# Side-chain swaps in a minibinder against a tetracyclin repressor-like domain protein

The target was a bacterial tetracyclin repressor-like C-terminal domain-containing protein.

Target sequence: MSIACKVGGCSSLVQPELVDHVLCLDHFLSDIQERSSSFARQLSADGPAGPLRRAVIQFIMVAAAKIALIGTENPPKEQLLRGRLLNAMLMLAELREHFDKAAASQAGP

Starting binder sequence: MAAEKEEEKAFIRRLWKRANREIREAEEDLEEYLAEKGEGGPAALEFIRDLEKIRALQKELKSKYKKFLKQ

This is the structural model for those sequences.
């Protein structure tokens, strides 16, 4: 099955593992890097609830697993490190939500 | 109730320990990455910035964590 990458001007083929994304490997890696960088910048601020951030980070981690299934000789250390950093940010964001909730309860009487 | 507060404290203690472990492992992975690839590339600069933000948030949350466990 030969499906072309959806990026305009790109004639590269989509590998079977990436059919769901309609991206060639190069553009898939670029997309993951862009999303990871954007999300990491947003996590440093007062952001949305932790479950939403968690879902986006889990999507990125699933993408890293698909790269591993493709079987490249050089696993993407950058993606793995990016995933670990995002996971750490998610855990701290969840803790902040719990602490902010507790502080709001104490601000009562 | 007292049981509900102790369950919440136990959950928060577990999450805090897991977060600290993830941060330590990320620091180790970053050090290894920088030794292999150098500090000057755009990805390296981004990782360094992200870890700095994580450490700053961890420091901010440490006092809140201690207060939470004492209540």
């Amino acid at each position: 099955m030969s499906i072309a990458c959806k990026v305009g001007g790109c004639s590269s083929l989509v590998q079977p593992e990436l059919v769901d994304h309609v991206l060639c490997l190069d553009h898939f890696l670029s997309d993951i890097q862009e999303r990871s960088s954007s999300f990491a910048r947003q996590l440093s601020a007062d952001g949305p609830a932790g479950p939403l951030r968690r879902a986006v980070i889990q999507f990125i981690m699933v993408a890293a697993a698909k790269i591993a299934l493709i079987g490249t000789e050089n696993p993407p250390k950058e993606q793995l490190l990016r995933g670990r950093l995002l996971n750490a940010m998610l855990m701290l964001a969840e803790l902040r939500e719990h602490f902010d909730k507790a502080a709001a309860s104490q601000a009562g009487p | 109730m007292a049981a509900e507060k102790e369950e919440e404290k136990a959950f928060i203690r577990r999450l805090w320990k897991r977060a600290n472990r993830e941060i330590r492992e990320a620091e180790e992975d970053l050090e290894e990455y920088l030794a292999e690839k150098g500090e000057g590339g755009p990805a390296a600069l981004e990782f360094i910035r992200d870890l700095e933000k994580i450490r700053a948030l961890q420091k901010e949350l440490k006092s809140k964590y201690k207060k939470f466990l004492k209540q």

All structures were computed, and binding changes reflect how a structure prediction model rated each variant's interface, not measurements.

## 1. Tyr33→Ile/Phe68→Tyr

In the starting binder, Tyr33 on helix 1 hydrogen-bonded to target Glu78 and touched Leu81, while Phe68 on helix 2 met target Phe99 and Ala102. Predicted affinity was essentially unchanged, so the starting design remained the incumbent, the best so far. Ile33 kept nonpolar contact but lost the hydrogen bond, and Tyr68 made one to target His98, possibly an even trade.

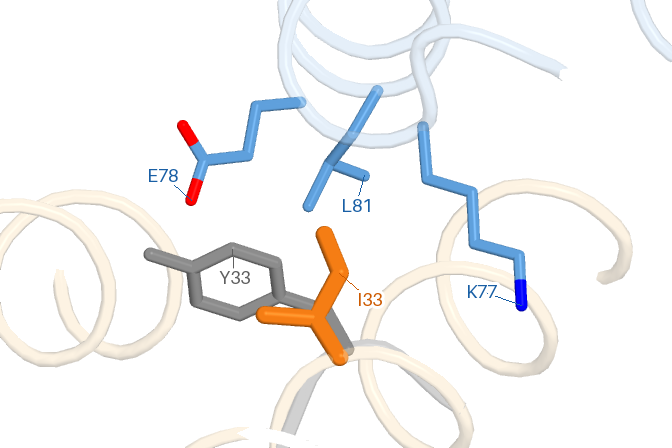
Tyr33→Ile near target Lys77, Glu78 and Leu81, with the old binder overlaid on the new pose (old side chain gray, new orange, target blue). Dashes in these pictures mark polar contacts in a single prediction; the description keeps to bonds found in a majority of the models.

## 2. Arg18→Glu/Leu30→Asp

Both swaps lay in helix 1, where Arg18 rested against target Met91 and Leu30 against target Leu81. The candidate scored below the incumbent. Both new residues only grazed those partners, and binder Tyr33 lost its hydrogen bond. Shorter, acidic side chains probably covered this nonpolar surface poorly.

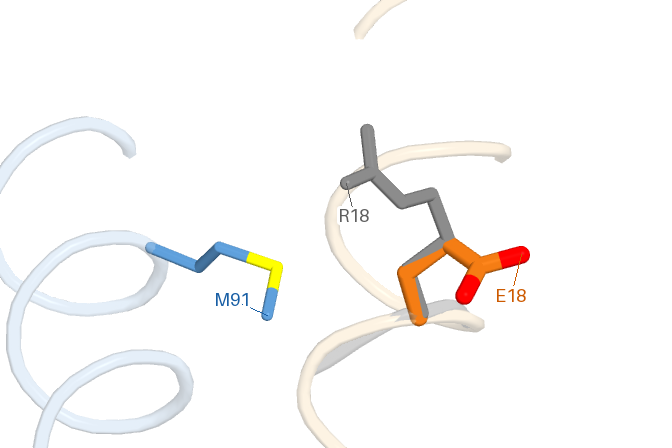
Arg18→Glu beside target Met91, old binder overlaid on the new pose.

## 3. Glu8→Asp/Glu22→Gln/Leu30→Phe/Leu61→Ala

On helix 1, Glu8 brushed target His98, Glu22 formed a salt bridge with target Arg84, and Leu30 touched target Leu81. Leu61 on helix 2 contacted target Leu92, Arg96 and Phe99. Predicted affinity decreased sharply, and no reliable complex emerged. Shortening Leu61 may have left a cavity, but the swaps could not be separated.

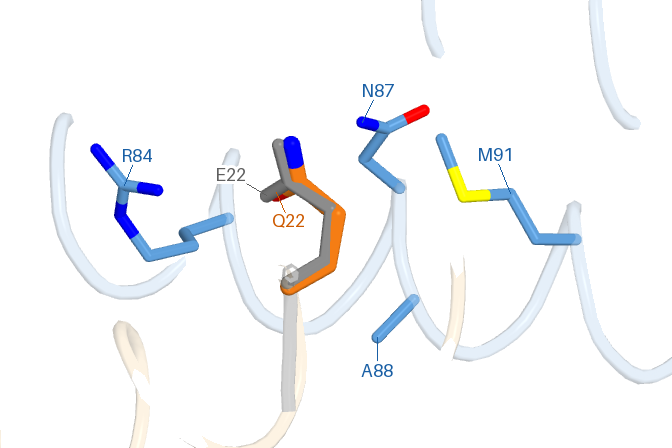
Glu22→Gln overlaid on the earlier pose, near target Arg84, Ala88 and Met91.

## 4. Ile12→Val/Ala19→Leu/Phe47→Leu/Leu51→Asp

Ile12 touched target Leu95, His98 and Phe99, and Ala19 faced target Met91. On helix 2, Phe47 covered target Glu78, Leu81, Arg82 and Leu85, the last shared with binder Leu51. The candidate scored far below the incumbent and could not be placed with confidence. A carboxylate against Leu85 was one plausible cause, since burying charge is costly.

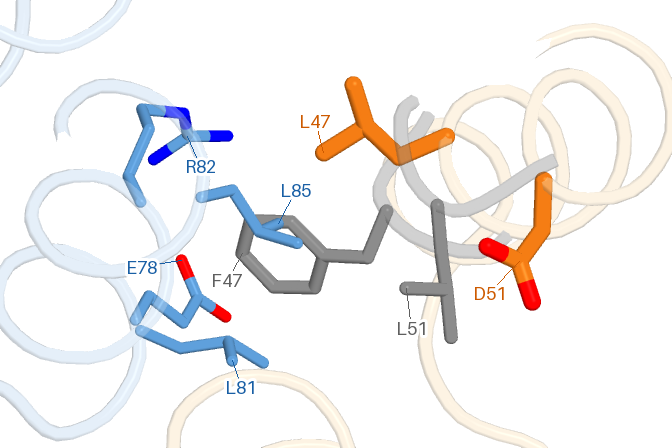
Phe47→Leu/Leu51→Asp overlaid on the earlier pose, near target Leu81, Arg82 and Leu85.

## 5. Glu36→Gln/Asp50→Ala/Tyr65→Ala/Phe68→Ala

Glu36 paired with target Lys77, and Asp50 touched target Met89. Late in helix 2, Tyr65 and Phe68 both met target Phe99. The swaps were expected neither to help nor to hurt, and the incumbent stayed. All these contacts faded, while binder Glu8 gained a hydrogen bond to target His98. The aromatic rings appeared dispensable here, although that gain may have compensated.

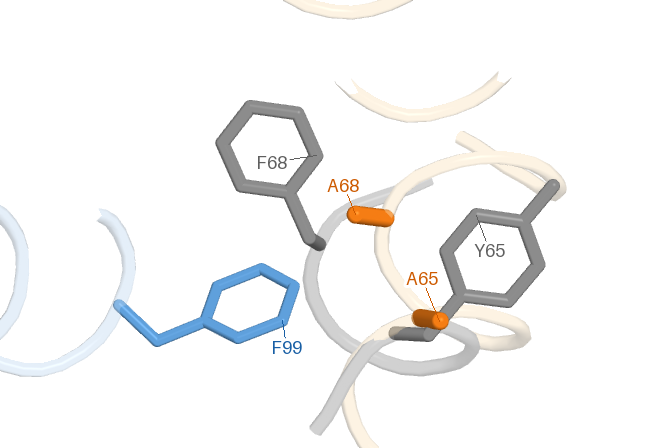
Tyr65→Ala/Phe68→Ala beside target Phe99, old binder overlaid on the new pose.

## 6. Phe11→Asn/Arg18→Ile/Ala19→Lys/Leu61→Gly

Phe11 lay against target His98, Arg18 and Ala19 against target Met91, and Leu61 against target Leu92, Arg96 and Phe99. The set was predicted to diminish binding severely, leaving no dependable pose. Lysine may have been too large and charged for position 19, while glycine removed the side chain at 61 and could have weakened helix 2.

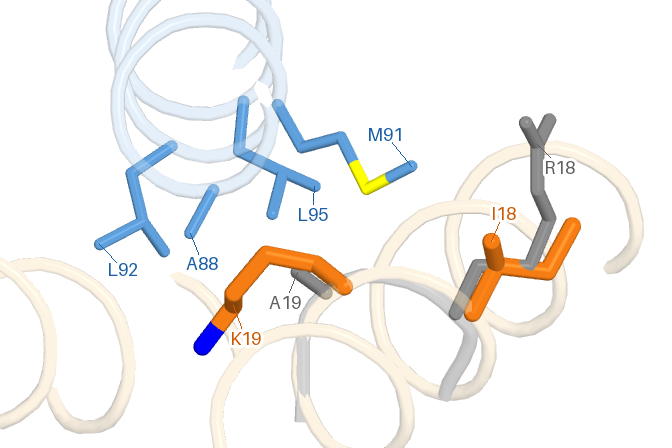
Arg18→Ile/Ala19→Lys overlaid on the earlier pose, near target Met91, Leu92 and Leu95.

## 7. Glu8→Leu/Glu22→Ala/Asp50→Ser/Leu57→Glu

Glu8 skimmed target His98, and Glu22 paired with target Arg84 while touching Ala88 and Met91. On helix 2, Asp50 met target Met89 and Leu57 met target Leu92. Predicted affinity increased, and this candidate became the incumbent with all four swaps.

Glu57 kept the Leu92 contact and formed a salt bridge with target Arg96, as did binder Glu60. Ala22 retained only target Ala88, Ser50 made slight contact, and Leu8 had no steady partner. Pairing with Arg96 and removing charge beside Met89 may both have contributed.

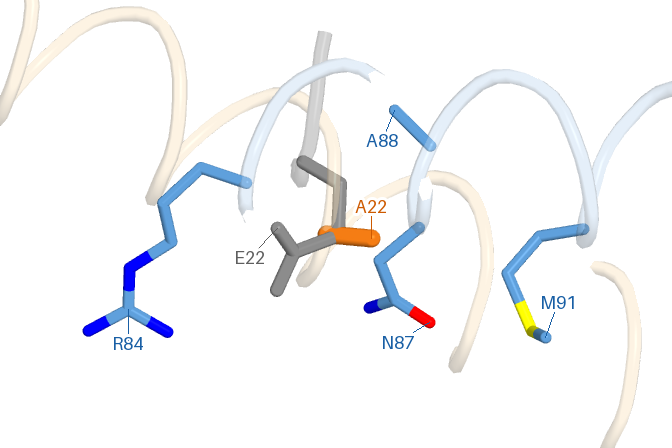
Glu22→Ala near target Arg84, Asn87, Ala88 and Met91.

## 8. Ala19→Leu/Ala43→Lys

Ala19 now lightly touched target Met91, Leu92 and Leu95, and Ala43 on helix 2 grazed target Glu78. The pair was expected to hurt binding. Leu19 gained contacts, but binder Ala22, Ile23 and Ala26 each lost a partner, suggesting crowding. Lys43 paired with Glu78 but also approached the like-charged target Arg82.

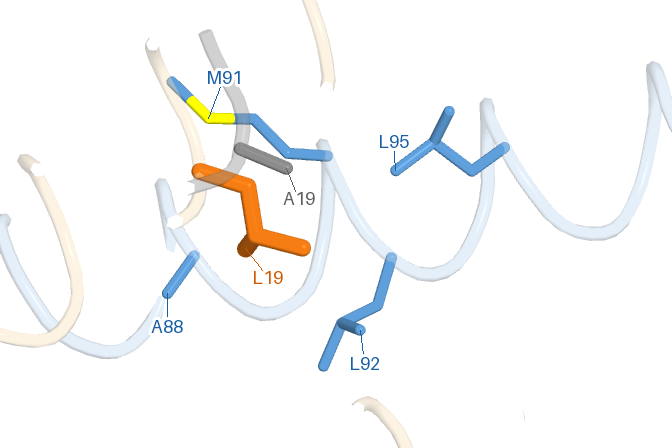
Ala19→Leu among target Ala88, Met91, Leu92 and Leu95.

## 9. Lys53→Leu/Lys64→Glu

Both positions lay on helix 2. Lys53 had no persistent partner, while Lys64 touched target Phe99, paired with Asp100 and sat near the like-charged Arg96. The swaps were predicted to boost binding greatly, and both entered the new incumbent.

Leu53 engaged target Ala55, Val56, Phe59 and Met89, and binder Ser50, Ile54 and Glu57 also reached this nonpolar patch. Glu64 kept Phe99 and gave up the salt bridge, but no longer placed positive charge near Arg96. The wider hydrophobic interface was the likelier source of the gain, though neither swap was tested alone.

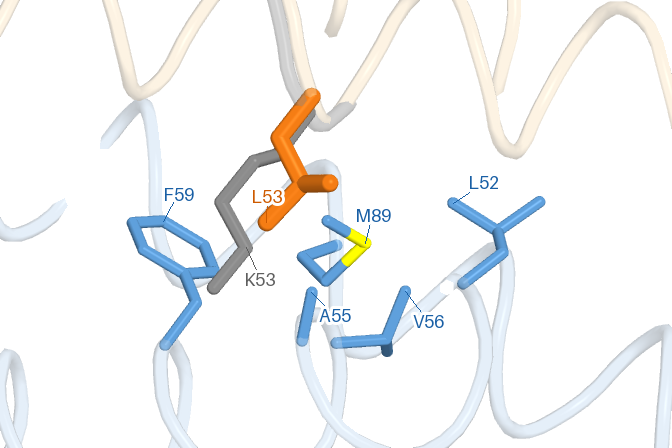
Lys53→Leu near target Ala55, Val56, Phe59 and Met89, old binder overlaid on the new pose.

## 10. Ala22→Gly/Leu30→Val/Glu57→Leu/Phe68→Leu

Ala22 touched target Ala88, Leu30 target Leu81, and Phe68 target Phe99 and Ala102. Glu57 lay along target Val56, Met89 and Leu92 and paired with Arg96. The candidate scored far below the incumbent. Val30 and Leu68 kept their partners, but Leu57 retained only Leu92 and Gly22 lost Ala88. These losses, with glycine's poor fit to helices, probably outweighed the few added contacts.

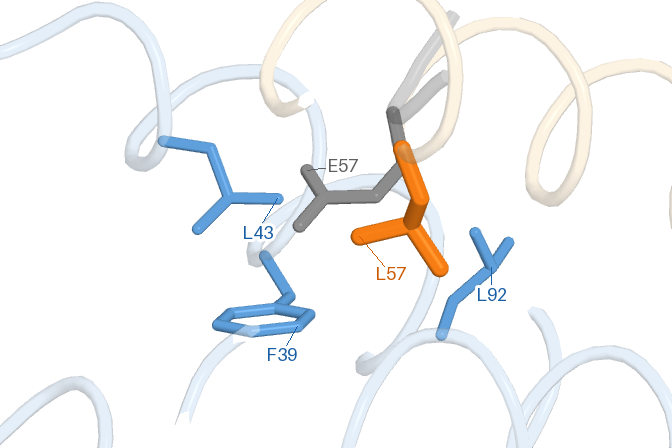
Glu57→Leu near target Phe39, Leu43 and Leu92, old binder overlaid on the new pose.

## 11. Asp29→Ser/Ser50→Gln/Glu64→His/Phe68→Leu

Asp29 on helix 1 formed a salt bridge with target Arg84. Ser50 touched target Phe59, while Glu64 and Phe68 met target Phe99. Predicted affinity decreased steeply. Ser29 offered Arg84 a hydrogen bond instead, Gln50 moved to target Leu85, His64 kept Phe99, and Leu68 loosened. Binder Glu25 and Glu46 also lost salt bridges to target Arg84 and Arg82, so weaker charge pairing may have contributed.

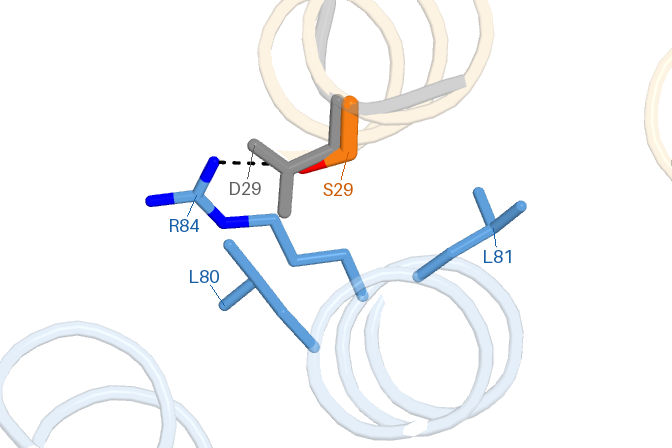
Asp29→Ser near target Leu80, Leu81 and Arg84, old binder overlaid on the new pose.

## 12. Phe11→Tyr/Leu15→Ala/Ala43→Leu/Glu64→Ile

Early in helix 1, Phe11 met target His98, and Leu15 met target Glu94 and Leu95. Ala43 brushed target Glu78, and Glu64 touched target Phe99. The swaps were expected to hurt badly, and the binder's placement became uncertain. Trimming Leu15 might have uncovered Leu95, but no single cause could be assigned.

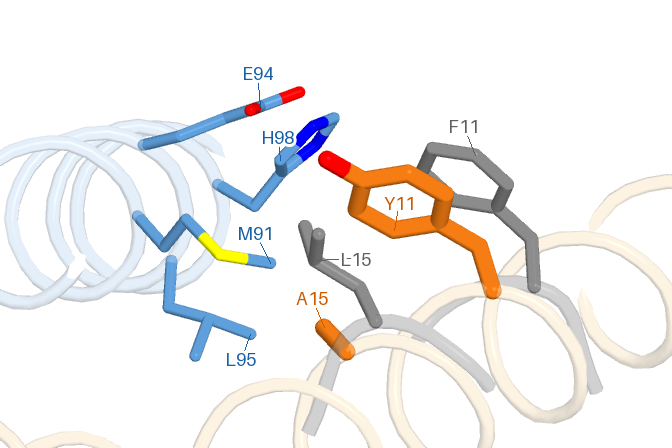
Phe11→Tyr/Leu15→Ala overlaid on the earlier pose, near target Glu94, Leu95 and His98.

## 13. Glu25→Leu/Glu57→Arg

Glu25 paired with target Arg84, despite lying near the acidic Asp20, and Glu57 paired with target Arg96. The candidate scored far below the incumbent, with no trustworthy binding mode. Both swaps removed an arginine's acidic partner, and Arg57 may also have repelled Arg96.

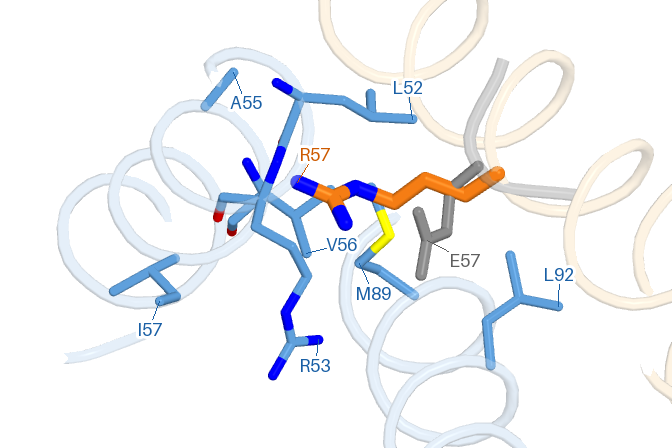
Glu57→Arg overlaid on the earlier pose, near target Val56, Met89 and Leu92.

## 14. Leu15→Lys/Ile54→Val/Ala56→Val/Glu60→Lys

Leu15 touched target Glu94 and Leu95. Midway along helix 2, Ile54 contacted target Phe59, Leu85, Ala88 and Met89, while Glu60 and, faintly, Ala56 met target Leu52. A large decrease in affinity was predicted. Lys15 gained a salt bridge with Glu94, but Val54 kept only Met89, and positions 56 and 60 disengaged. Binder Leu53 also lost target Ala55 and Val56, suggesting that the nonpolar patch had loosened.

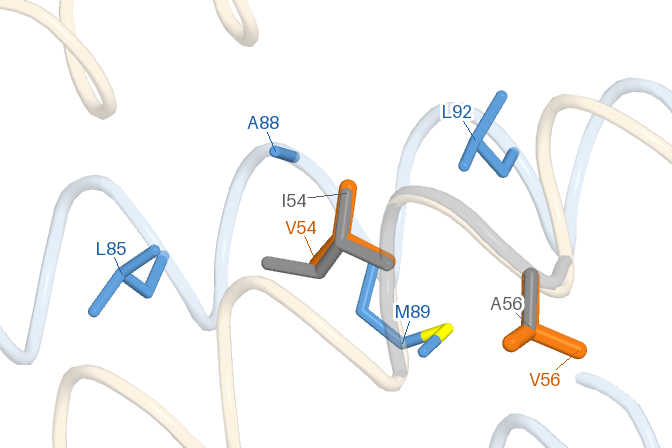
Ile54→Val/Ala56→Val near target Leu85, Ala88 and Met89, old binder overlaid on the new pose.

## 15. Phe47→Leu/Ser50→Gln/Glu57→Arg/Glu64→Asn

Along helix 2, Phe47 spanned target Glu78, Leu81, Arg82 and Leu85, Ser50 met target Phe59, Glu57 paired with target Arg96, and Glu64 touched target Phe99. The set was predicted to diminish binding greatly. Leu47 kept only Leu81 and Arg82, Gln50 left Phe59, and Asn64 held Phe99. Arg57 instead bonded to target Asp46 and the Ser44 backbone, which apparently did not offset the losses.

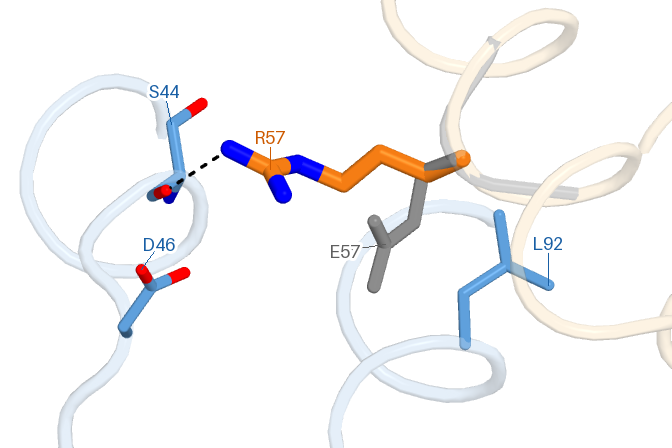
Glu57→Arg near target Ser44, Asp46 and Leu92, old binder overlaid on the new pose.

## 16. Ile12→Val/Leu53→Lys/Ala56→Ser/Glu57→Leu

Ile12 contacted target Leu95, His98 and Phe99, and Ala56 skimmed target Leu52. Leu53 and Glu57 shared target Val56 and Met89, with Glu57 also bridging to Arg96. Predicted affinity fell markedly. Val12 lost Leu95, Ser56 had no partner, Lys53 only grazed Met89, and Leu57 kept just target Leu92. Undoing two earlier swaps gave up both the patch and the salt bridge, a likely explanation.

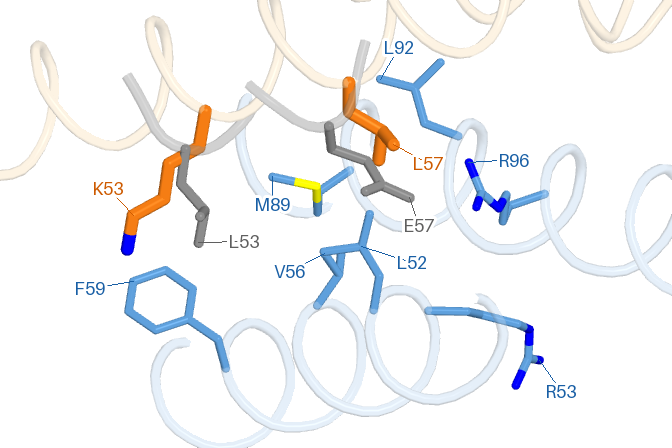
Leu53→Lys/Glu57→Leu near target Val56, Phe59, Met89 and Arg96.

## 17. Trp16→Met/Glu57→Asp

Trp16 on helix 1 rested against target Leu95, while Glu57 reached target Val56, Met89, Leu92 and Arg96. This candidate scored far below the incumbent. Met16 kept Leu95, and Asp57 kept Leu92 and the salt bridge but lost Val56 and Met89. Glutamate's length may therefore matter alongside its charge, although the loss of tryptophan's bulk could also have been responsible.

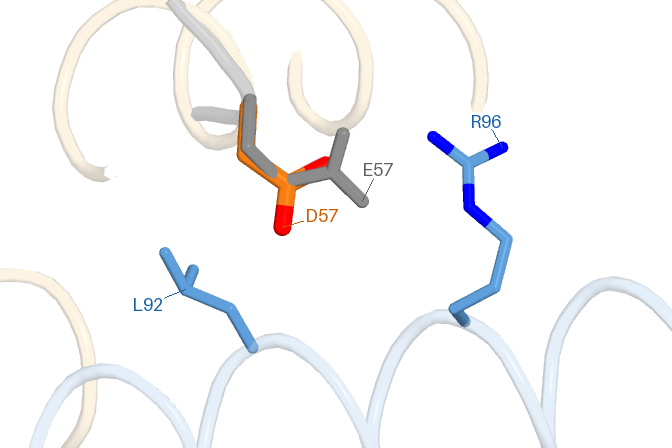
Glu57→Asp beside target Leu92 and Arg96, old binder overlaid on the new pose.

## 18. Ser50→Asp/Leu69→Met

Ser50 touched target Phe59, whereas Leu69, near the end of helix 2, had no steady target contact. The pair was expected to hurt binding severely, and no convincing pose was found. Asp50 was the likelier cause. The starting design had accommodated it, but the incumbent's interface placed this position against an aromatic ring, a poor setting for a carboxylate.

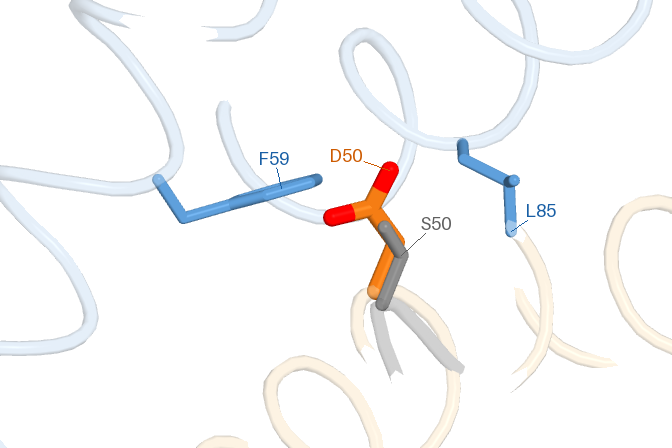
Ser50→Asp overlaid on the earlier pose, beside target Phe59 and Leu85.

## 19. Ser50→Asp/Leu53→Lys

Ser50 and Leu53 both met target Phe59, with Leu53 also covering target Ala55, Val56 and Met89. Restoring the starting residues greatly decreased predicted affinity. Asp50 returned to Met89, and Lys53 lost steady contact altogether. Binder Glu57 and Glu64 were still present, so they appeared insufficient without uncharged residues facing the patch.

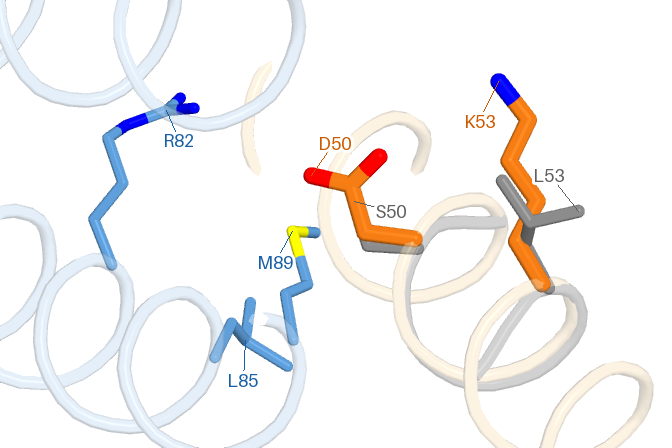
Ser50→Asp/Leu53→Lys near target Arg82, Leu85 and Met89, old binder overlaid on the new pose.

## The final design and the target's preferences

Candidate 9 was the best design, carrying Glu8→Leu/Glu22→Ala/Asp50→Ser/Lys53→Leu/Leu57→Glu/Lys64→Glu. It scored far above the starting binder, with a confidently predicted interface.

Final binder sequence: MAAEKEELKAFIRRLWKRANRAIREAEEDLEEYLAEKGEGGPAALEFIRSLELIRAEQKELKSEYKKFLKQ

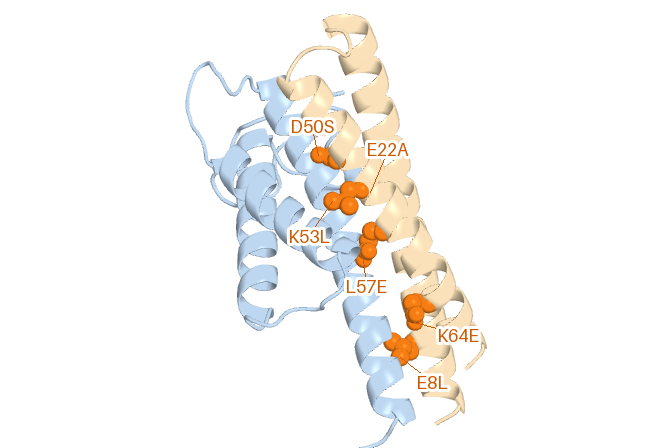
The final complex, with the target pale blue, the binder pale orange and side chains that differ from the start as orange spheres.

The predictions favored hydrophobic coverage of the target helix from Leu81 to Phe99, supplied by binder Ile12, Leu15, Trp16, Leu30, Phe47, Leu51, Ile54 and Leu61. The best design extended this coverage to target Ala55, Val56 and Phe59, using leucine at binder position 53 and a small, uncharged serine at 50. Alanine suited the close approach at binder positions 19 and 22.

Acidic binder residues were favored opposite the target's arginines: Glu25 and Asp29 for Arg84, Glu46 for Arg82, and Glu57 for Arg96, where glutamate also reached the nonpolar patch. Binder Glu64 avoided positive charge near Arg96. Positions 33, 36, 65 and 68 tolerated change in the starting design.

The predictions argued against charge at binder positions 30, 50, 51 and 53, bulk at 19, shorter side chains at 47, 54 and 61, and any tested replacement of Glu57. Every candidate combined several swaps, so these preferences for individual positions remain inferences.